# Mutational analysis of a minibinder against a RelE/ParE family toxin

The starting design was a largely helical minibinder of 92 residues, and it could not be placed on its target with any confidence. That target was a RelE/ParE family toxin from a type II toxin-antitoxin system.

Target sequence: MICLSDFMAYSLKYNEKAKQEIKKHCKKNKEMEKVIRRKLRQIIENPFYFKPLRKPMQNLRRVHILKSFVLVYSIQEKDKTVTVELFKHHDEVYKF

Starting binder sequence: NRYPFLSRRARERLVEVFARKYRGAVREARRRGVKLIDLVEDAFVEALVEMGFSRREAKAIFEIMDNDIYDIVYYEGDDVEGARRYLREALQ

All structures and effects on binding were computed rather than measured, and are best read as plausible estimates. Each trial introduced mutations into the template, the best-ranked binder up to that point, and was judged against it.

## Trial 1: arginine 2 to glutamine and isoleucine 64 to valine

Binder Arg2 lay in the N-terminal loop and Ile64 in helix 3, and neither had contacts that could be assigned. With both mutated, the design ranked better and became the template. Gln2 rested against target Tyr49 and hydrogen-bonded to its backbone, whereas Val64 made no lasting contact. The glutamine may have helped to anchor the binder, but the mutations were not tested separately.

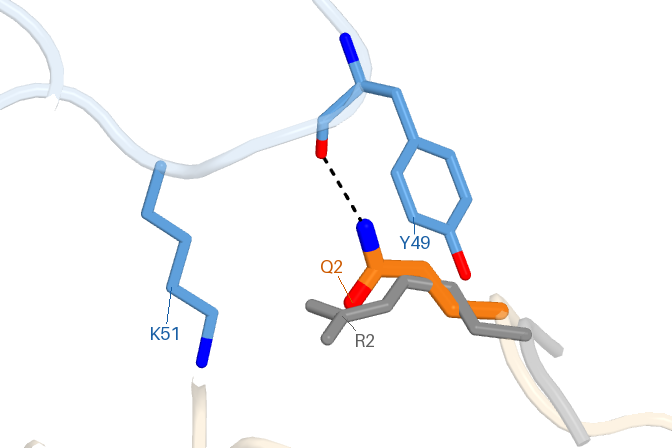
Arginine 2 to glutamine, with the old side chain in gray, the new one in orange, and target Tyr49 and Lys51 in blue. Dashes in these pictures mark polar contacts in a single prediction; the text goes by what most predictions agree on, which may be fewer bonds.

## Trial 2: valine 49 to glutamate

Val49, in binder helix 2, had no persistent contact with the target. Predicted binding was essentially unchanged by the mutation, and the template was kept. Glu49 did not engage the target either, and new packing between binder Tyr75 and target Arg62 brought no evident benefit.

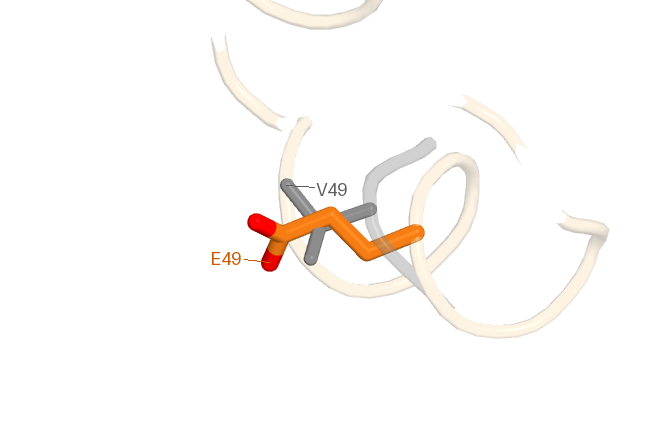
Valine 49 to glutamate, with no target residue near enough to be drawn.

## Trial 3: tyrosine 70 to phenylalanine and tyrosine 75 to tryptophan

In binder helix 3, Tyr70 packed against target His64, Leu66 and Lys67, and Tyr75 against target Arg54. The double mutant ranked far worse and was discarded. It had no reliable placement on the target, which could reflect the missing hydroxyl at position 70, the larger ring at 75, or both.

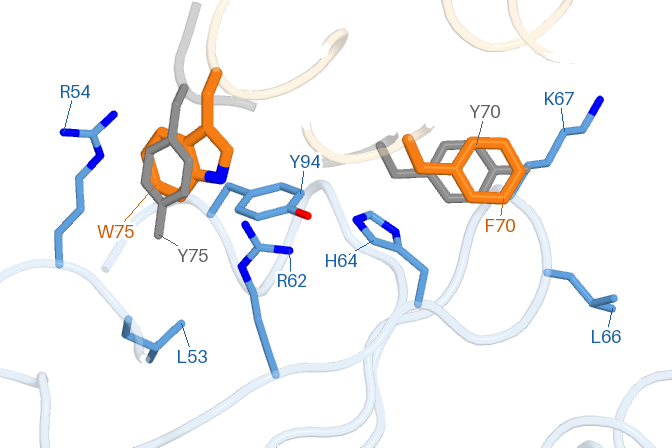
Tyrosine 70 to phenylalanine and tyrosine 75 to tryptophan, with target residues including Arg54, His64, Leu66 and Lys67.

## Trial 4: glutamate 63 to glutamine

Binder Glu63, in helix 3, only grazed target Arg38. Its neutral counterpart ranked about the same and was not adopted. Gln63 formed a backbone hydrogen bond with Arg38, while binder Ile37 and Tyr75 gained packing against target Lys67 and Arg62, respectively. The charge at position 63 apparently mattered little.

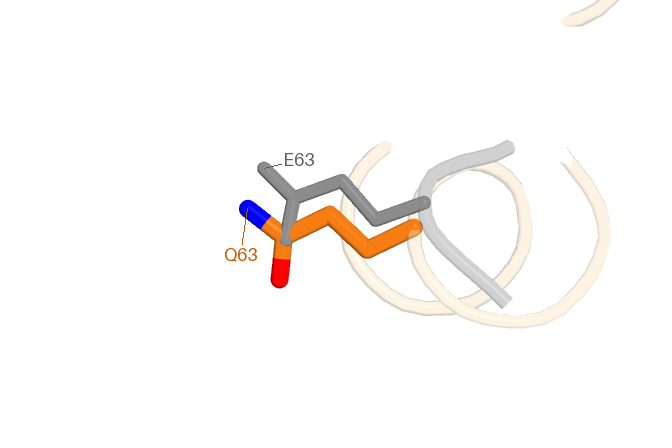
Glutamate 63 to glutamine, with no target residue close enough to be shown.

## Trial 5: asparagine 67 to aspartate

Asn67 of binder helix 3 lay against target Phe50 and Val63 and hydrogen-bonded to the backbone of Arg62 and His64, in a target strand. Aspartate gave stronger predicted binding and was carried forward.

Asp67 kept the packing and the bond to His64, but not the bond to Arg62. Binder Ile37 gained packing against target Lys67, and binder Tyr74 exchanged its packing against target Arg62 for a hydrogen bond to the Lys67 backbone. Aspartate has nearly the shape of asparagine, so it probably preserved the fit while adding a charge suited to this basic surface.

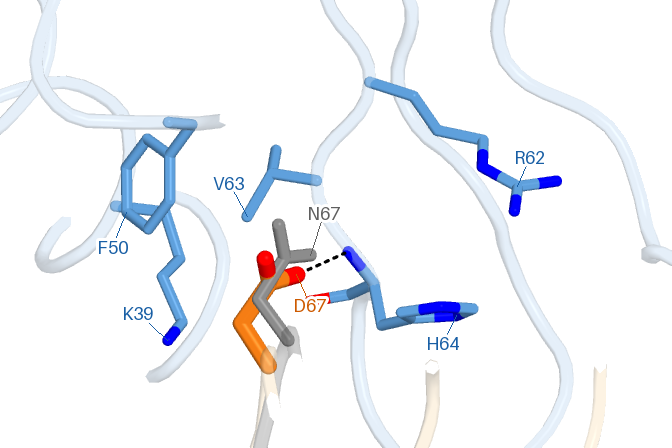
Asparagine 67 to aspartate, beside target Lys39, Phe50, Arg62, Val63 and His64.

## Trial 6: lysine 35 to glutamate

Lys35 occupied a binder loop and had no stable partner on the target. Reversing its charge made predicted binding weaker, so the lysine stayed. Glu35 found no partner either, and binder Gln2 lost its hydrogen bond to target Tyr49. The local contacts did not explain the result.

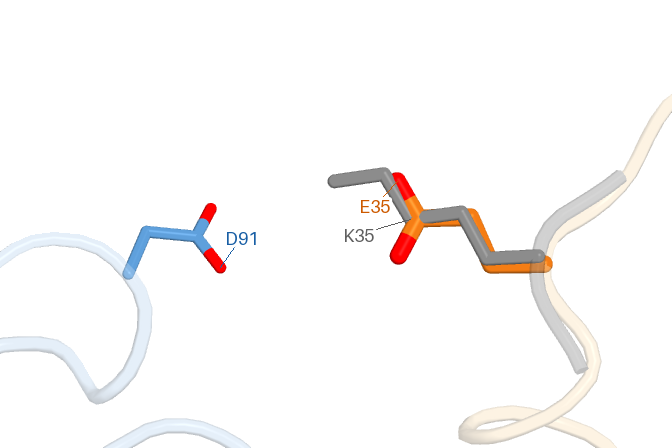
Lysine 35 to glutamate, shown with target Asp91.

## Trial 7: asparagine 1 to methionine and aspartate 67 to asparagine

Binder Asn1 made no regular contact, whereas Asp67 met target Phe50, Val63 and the His64 backbone. Together the mutations ranked far worse and were rejected. The binder no longer adopted a well-defined position. Undoing the gain of trial 5 probably contributed, but Asn67 had supported a defined complex earlier, so the methionine may also have played a part.

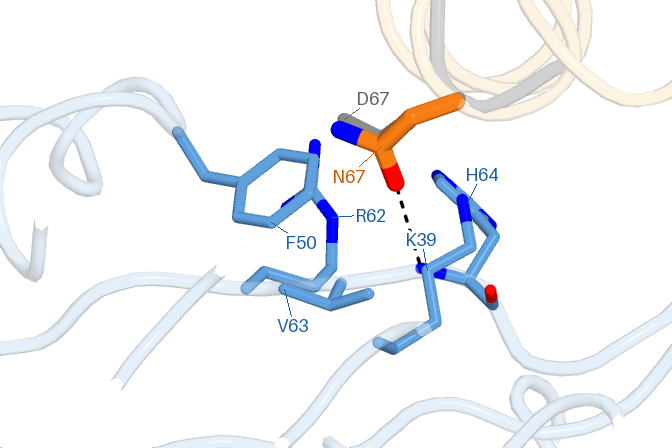
Aspartate 67 to asparagine, among target Lys39, Phe50, Arg62, Val63 and His64.

## Trial 8: aspartate 66 to asparagine

Asp66, in binder helix 3, formed a salt bridge with Lys39 in a target helix. Predicted binding was far weaker with asparagine, and the template stood. No dependable arrangement of the complex remained. Because the mutation removed a charge with little change in size, the salt bridge seemed important for positioning the binder.

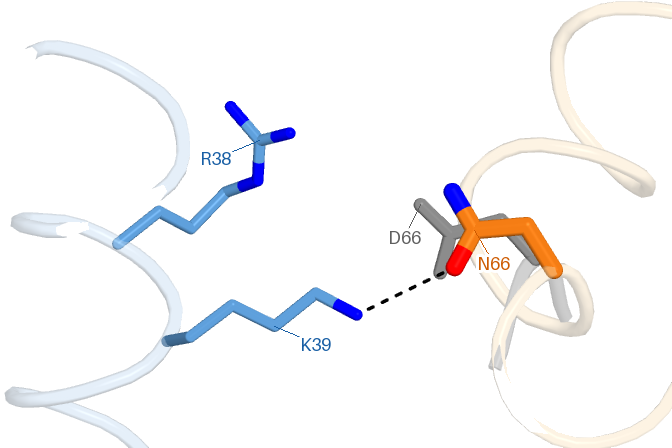
Aspartate 66 to asparagine, with target Arg38 and Lys39.

## Trial 9: tyrosine 70 to methionine

Binder Tyr70, which lay against target His64, Leu66 and Lys67, was exchanged for a flexible hydrophobic residue. The variant ranked far worse and was dropped. Its position on the target was uncertain, suggesting that hydrophobicity alone could not stand in for the tyrosine.

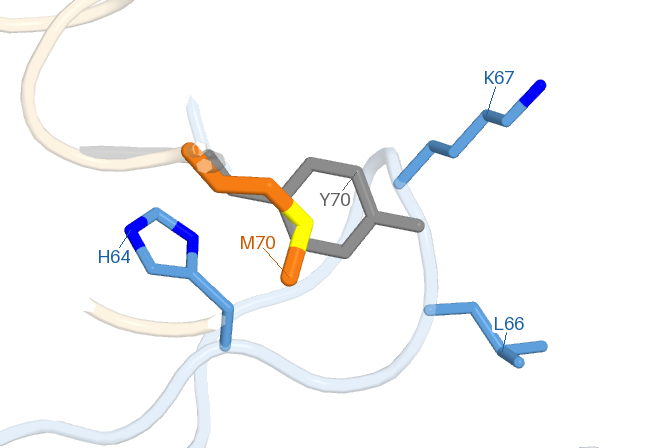
Tyrosine 70 to methionine, next to target His64, Leu66 and Lys67.

## Trial 10: tyrosine 70 to glutamine

The same binder tyrosine, facing target His64, Leu66 and Lys67, was next replaced by a polar amide. Predicted binding was far weaker, and Tyr70 was retained. Again the binder could not be placed reliably. Both glutamine and methionine lack a flat, rigid ring, which this patch plausibly required.

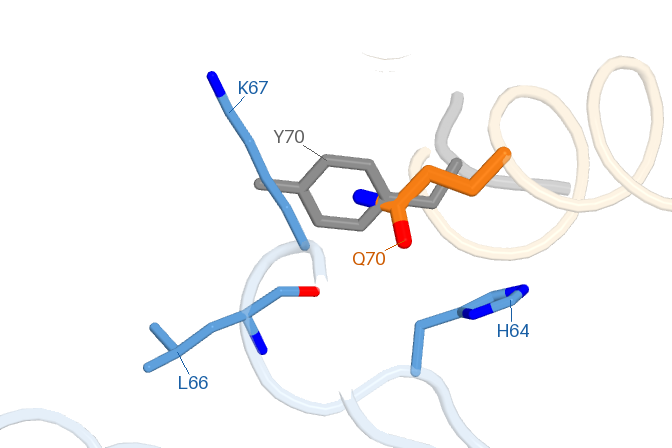
Tyrosine 70 to glutamine, next to target His64, Leu66 and Lys67.

## Trial 11: tyrosine 75 to glutamine

Binder Tyr75 leaned on Arg54, in a target loop. The glutamine variant ranked far better and became the template.

Gln75 itself made no sustained contact. Binder Asp71 gained packing against target His64, while binder Gln2 lost its hydrogen bond to target Tyr49 and binder Asp68 its salt bridge to target Lys51. Removing the bulky ring may have let helix 3 settle more favorably against the target strand, although the contacts did not account for so large a gain.

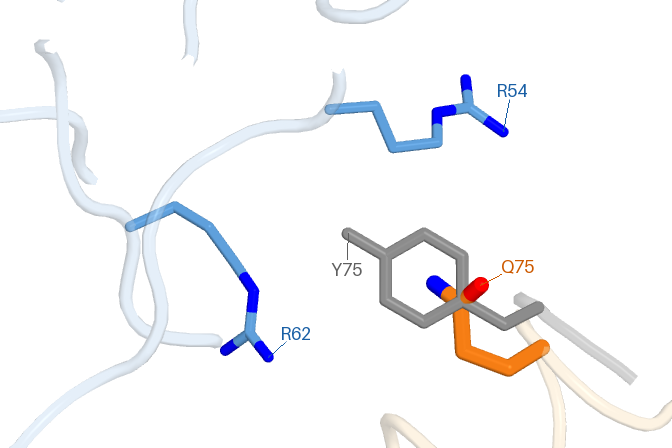
Tyrosine 75 to glutamine, with target Arg54 and Arg62.

## Trial 12: aspartate 67 to serine

In this template, binder Asp67 formed a salt bridge with target Arg62 in addition to its contacts with Phe50, Val63 and the His64 backbone. Serine ranked worse and was not kept.

Ser67 preserved the backbone hydrogen bond and packed against Phe50 and His64, but lost the salt bridge and the Val63 contact. Those losses probably outweighed the contacts gained by binder Tyr3, Glu63 and Val64 with target Tyr49, Arg38 and Lys39, respectively.

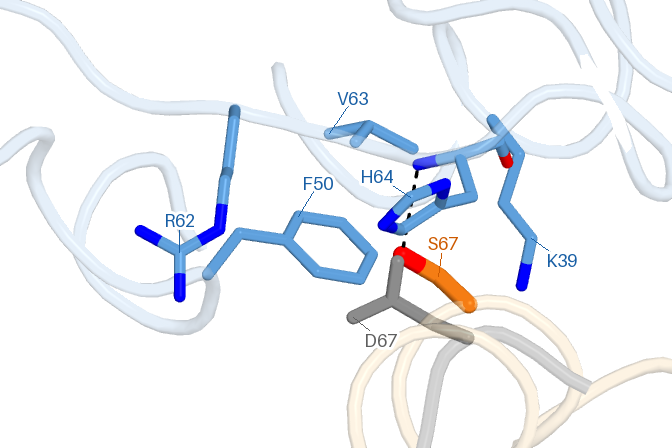
Aspartate 67 to serine, beside target Lys39, Phe50, Arg62, Val63 and His64.

## Trial 13: tyrosine 70 to phenylalanine and aspartate 71 to serine

Binder Tyr70 covered target His64, Leu66 and Lys67. Its neighbor Asp71 formed salt bridges with target Lys51 and Arg62, and both packed against and hydrogen-bonded to His64. Mutating the pair gave far weaker predicted binding, and neither change was kept.

Phe70 reproduced the tyrosine's packing, while Ser71 offered only hydrogen bonds to Arg62 and His64. Binder Asp66 lost a salt bridge it had by then formed with target Arg38, and binder Tyr74 gained contact with target Tyr94. The lost charge at 71 was a likely cause, but phenylalanine was never tested alone and could have contributed.

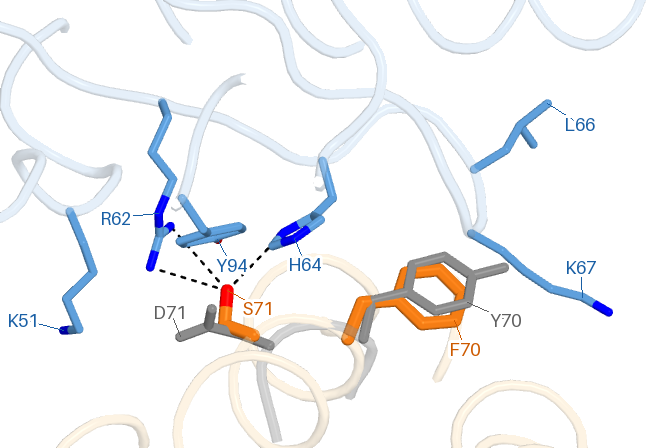
Tyrosine 70 to phenylalanine and aspartate 71 to serine, with target Lys51, Arg62, His64, Leu66, Lys67 and Tyr94.

## Trial 14: alanine 10 to valine

Ala10, in binder helix 1, had no consistent contact with the target. Predicted binding was stronger with valine, which entered the template. Val10 also stayed off the interface, but binder Gln2 regained its hydrogen bond to target Tyr49 and binder Asp68 its salt bridge to target Lys51. The larger side chain may have acted indirectly, through packing within the binder.

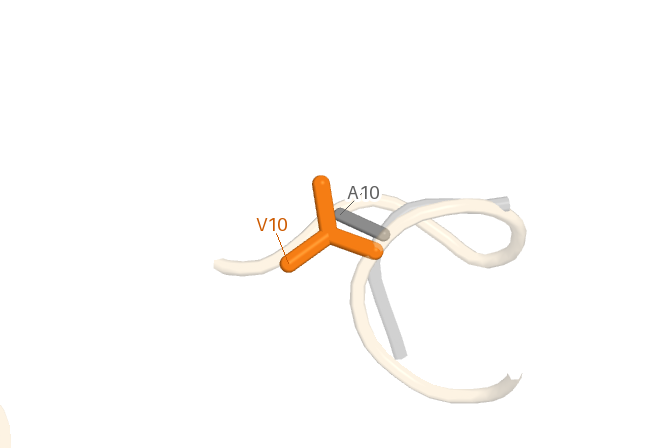
Alanine 10 to valine, with no target residue within drawing range.

## Trial 15: aspartate 66 to asparagine and glutamine 75 to glutamate

Binder Asp66 formed salt bridges with target Arg38 and Lys39, while Gln75 only brushed target Arg54. The combination ranked worse and was set aside.

Asn66 was left with a hydrogen bond to Lys39, whereas binder Glu75 and Glu63 formed salt bridges with Arg54 and Arg38, respectively. Given trial 8, these pairings probably failed to compensate for the charge lost at 66, though the separate effect of Glu75 was unknown.

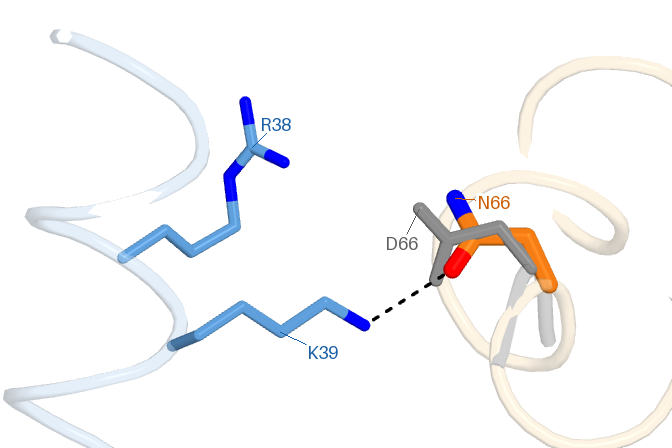
Aspartate 66 to asparagine, alongside target Arg38 and Lys39.

## Trial 16: glutamine 2 to tyrosine and aspartate 67 to isoleucine

Binder Gln2 engaged target Tyr49, and binder Asp67 engaged target Phe50, Arg62, Val63 and His64. The double mutant ranked far worse, leaving the template in place. No trustworthy binding position emerged. An isoleucine side chain can form neither a salt bridge nor a hydrogen bond, which offered a likely explanation, although the tyrosine may also have interfered.

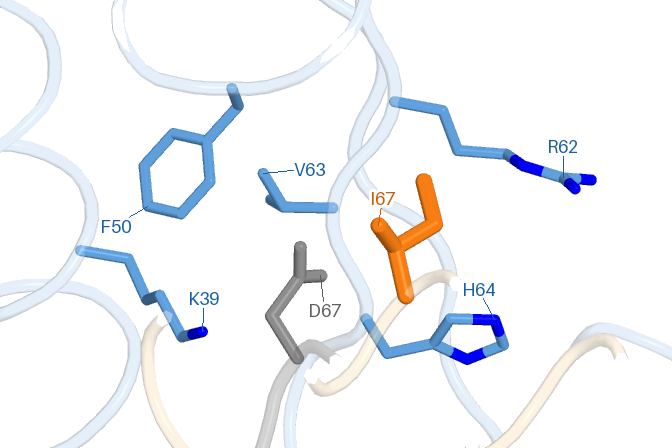
Aspartate 67 to isoleucine, among target Lys39, Phe50, Arg62, Val63 and His64.

## Trial 17: valine 49 to glutamate

Binder Val49, still without a regular target contact, was mutated again in the newer template. The ranking hardly moved, and valine was retained. Glu49 formed no lasting contact, consistent with a tolerant position outside the interface.

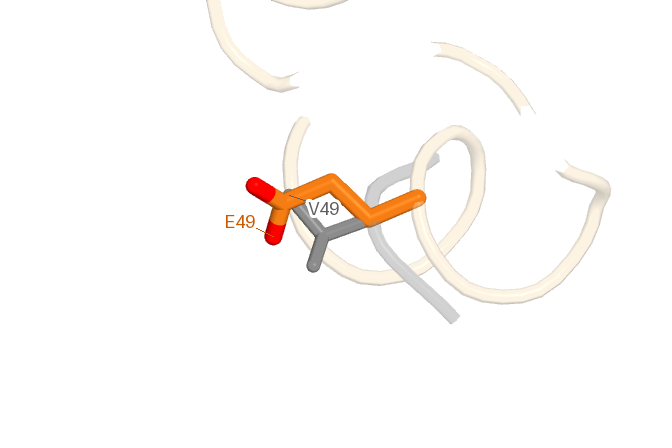
Valine 49 to glutamate, with no target residue close enough to appear.

## Trial 18: glutamine 2 to glutamate

Binder Gln2 lay against target Tyr49 and hydrogen-bonded to its backbone. Glutamate gave weaker predicted binding and was rejected. Glu2 kept the packing but lost the hydrogen bond, presumably because the glutamine amide had donated it to a backbone carbonyl, which a carboxylate cannot do.

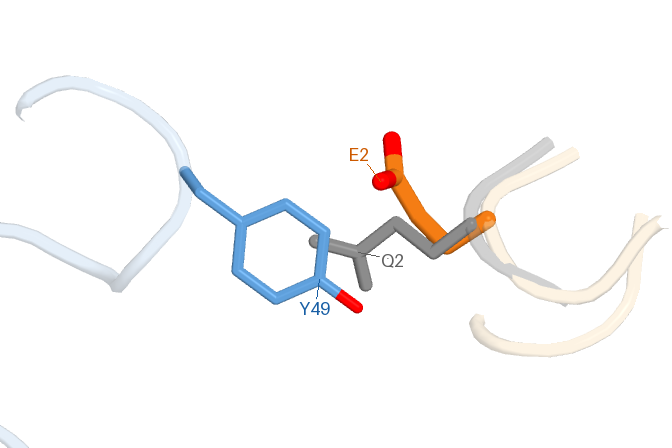
Glutamine 2 to glutamate, with target Tyr49.

## Trial 19: tyrosine 74 to leucine

Tyr74, in binder helix 3, packed against target His64 and His90 and hydrogen-bonded to the backbone of target Lys67. The leucine variant ranked worse and was not adopted. Leu74 still touched both histidines and also reached target Tyr94, but the hydrogen bond disappeared. The added packing apparently did not replace the tyrosine's ring and hydroxyl.

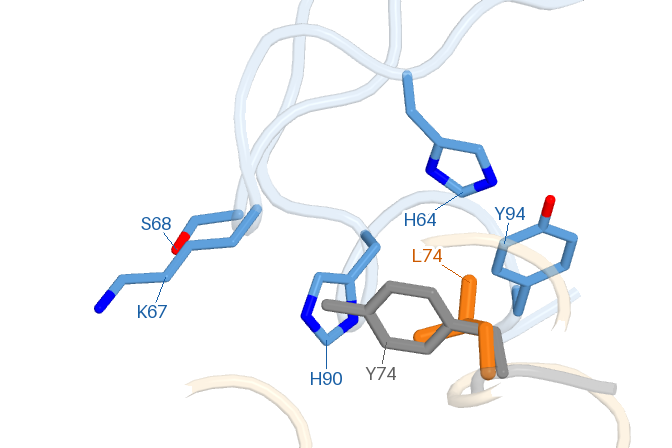
Tyrosine 74 to leucine, with target His64, Lys67, Ser68, His90 and Tyr94.

## The final design

The best design overall was the template established in trial 14. It carried arginine 2 to glutamine, alanine 10 to valine, isoleucine 64 to valine, asparagine 67 to aspartate and tyrosine 75 to glutamine. It ranked far better than the starting design, and its interface was predicted with confidence.

Final binder sequence: NQYPFLSRRVRERLVEVFARKYRGAVREARRRGVKLIDLVEDAFVEALVEMGFSRREAKAIFEVMDDDIYDIVYQEGDDVEGARRYLREALQ

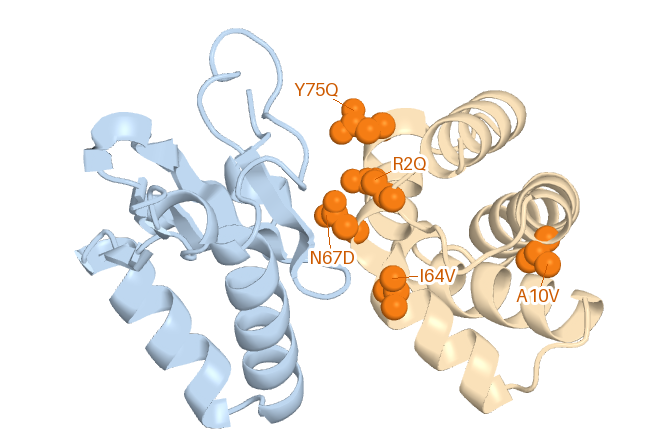
The final complex, with the target in pale blue, the binder in pale orange, and side chains that differ from the start as orange spheres.

## What the predictions favored

The predictions favored an acidic face on binder helix 3, set against the target's basic residues. Binder Asp66 paired with target Arg38 and Lys39, Asp67 with Arg62, Asp68 with Lys51, and Asp71 with Lys51 and Arg62. Single mutations supported aspartate at 66 and at 67, where it also fitted against target Phe50, Val63 and the His64 backbone. The evidence for Asp71 came from a double mutant, and Asp68 was never varied.

Tyrosine was preferred at binder position 70, over target His64, Leu66 and Lys67, and at 74, where it combined histidine packing with a hydrogen bond to the target backbone. Glutamine suited binder position 2, probably as a donor to target Tyr49. Untested supporting contacts joined binder Ile37 and Asp38 to target Lys67, and binder Tyr86 to target Lys51. Binder Gln75 and Val10 were favored despite little or no direct contact.

The choices to avoid, on these predictions, were neutralizing the central aspartates, replacing either interface tyrosine, keeping a bulky aromatic at 75, and adding negative charge indiscriminately. Glutamate made no difference at binder position 49 and ranked worse at 2 and 35, so acidic side chains appeared useful where they could reach a basic partner on the target.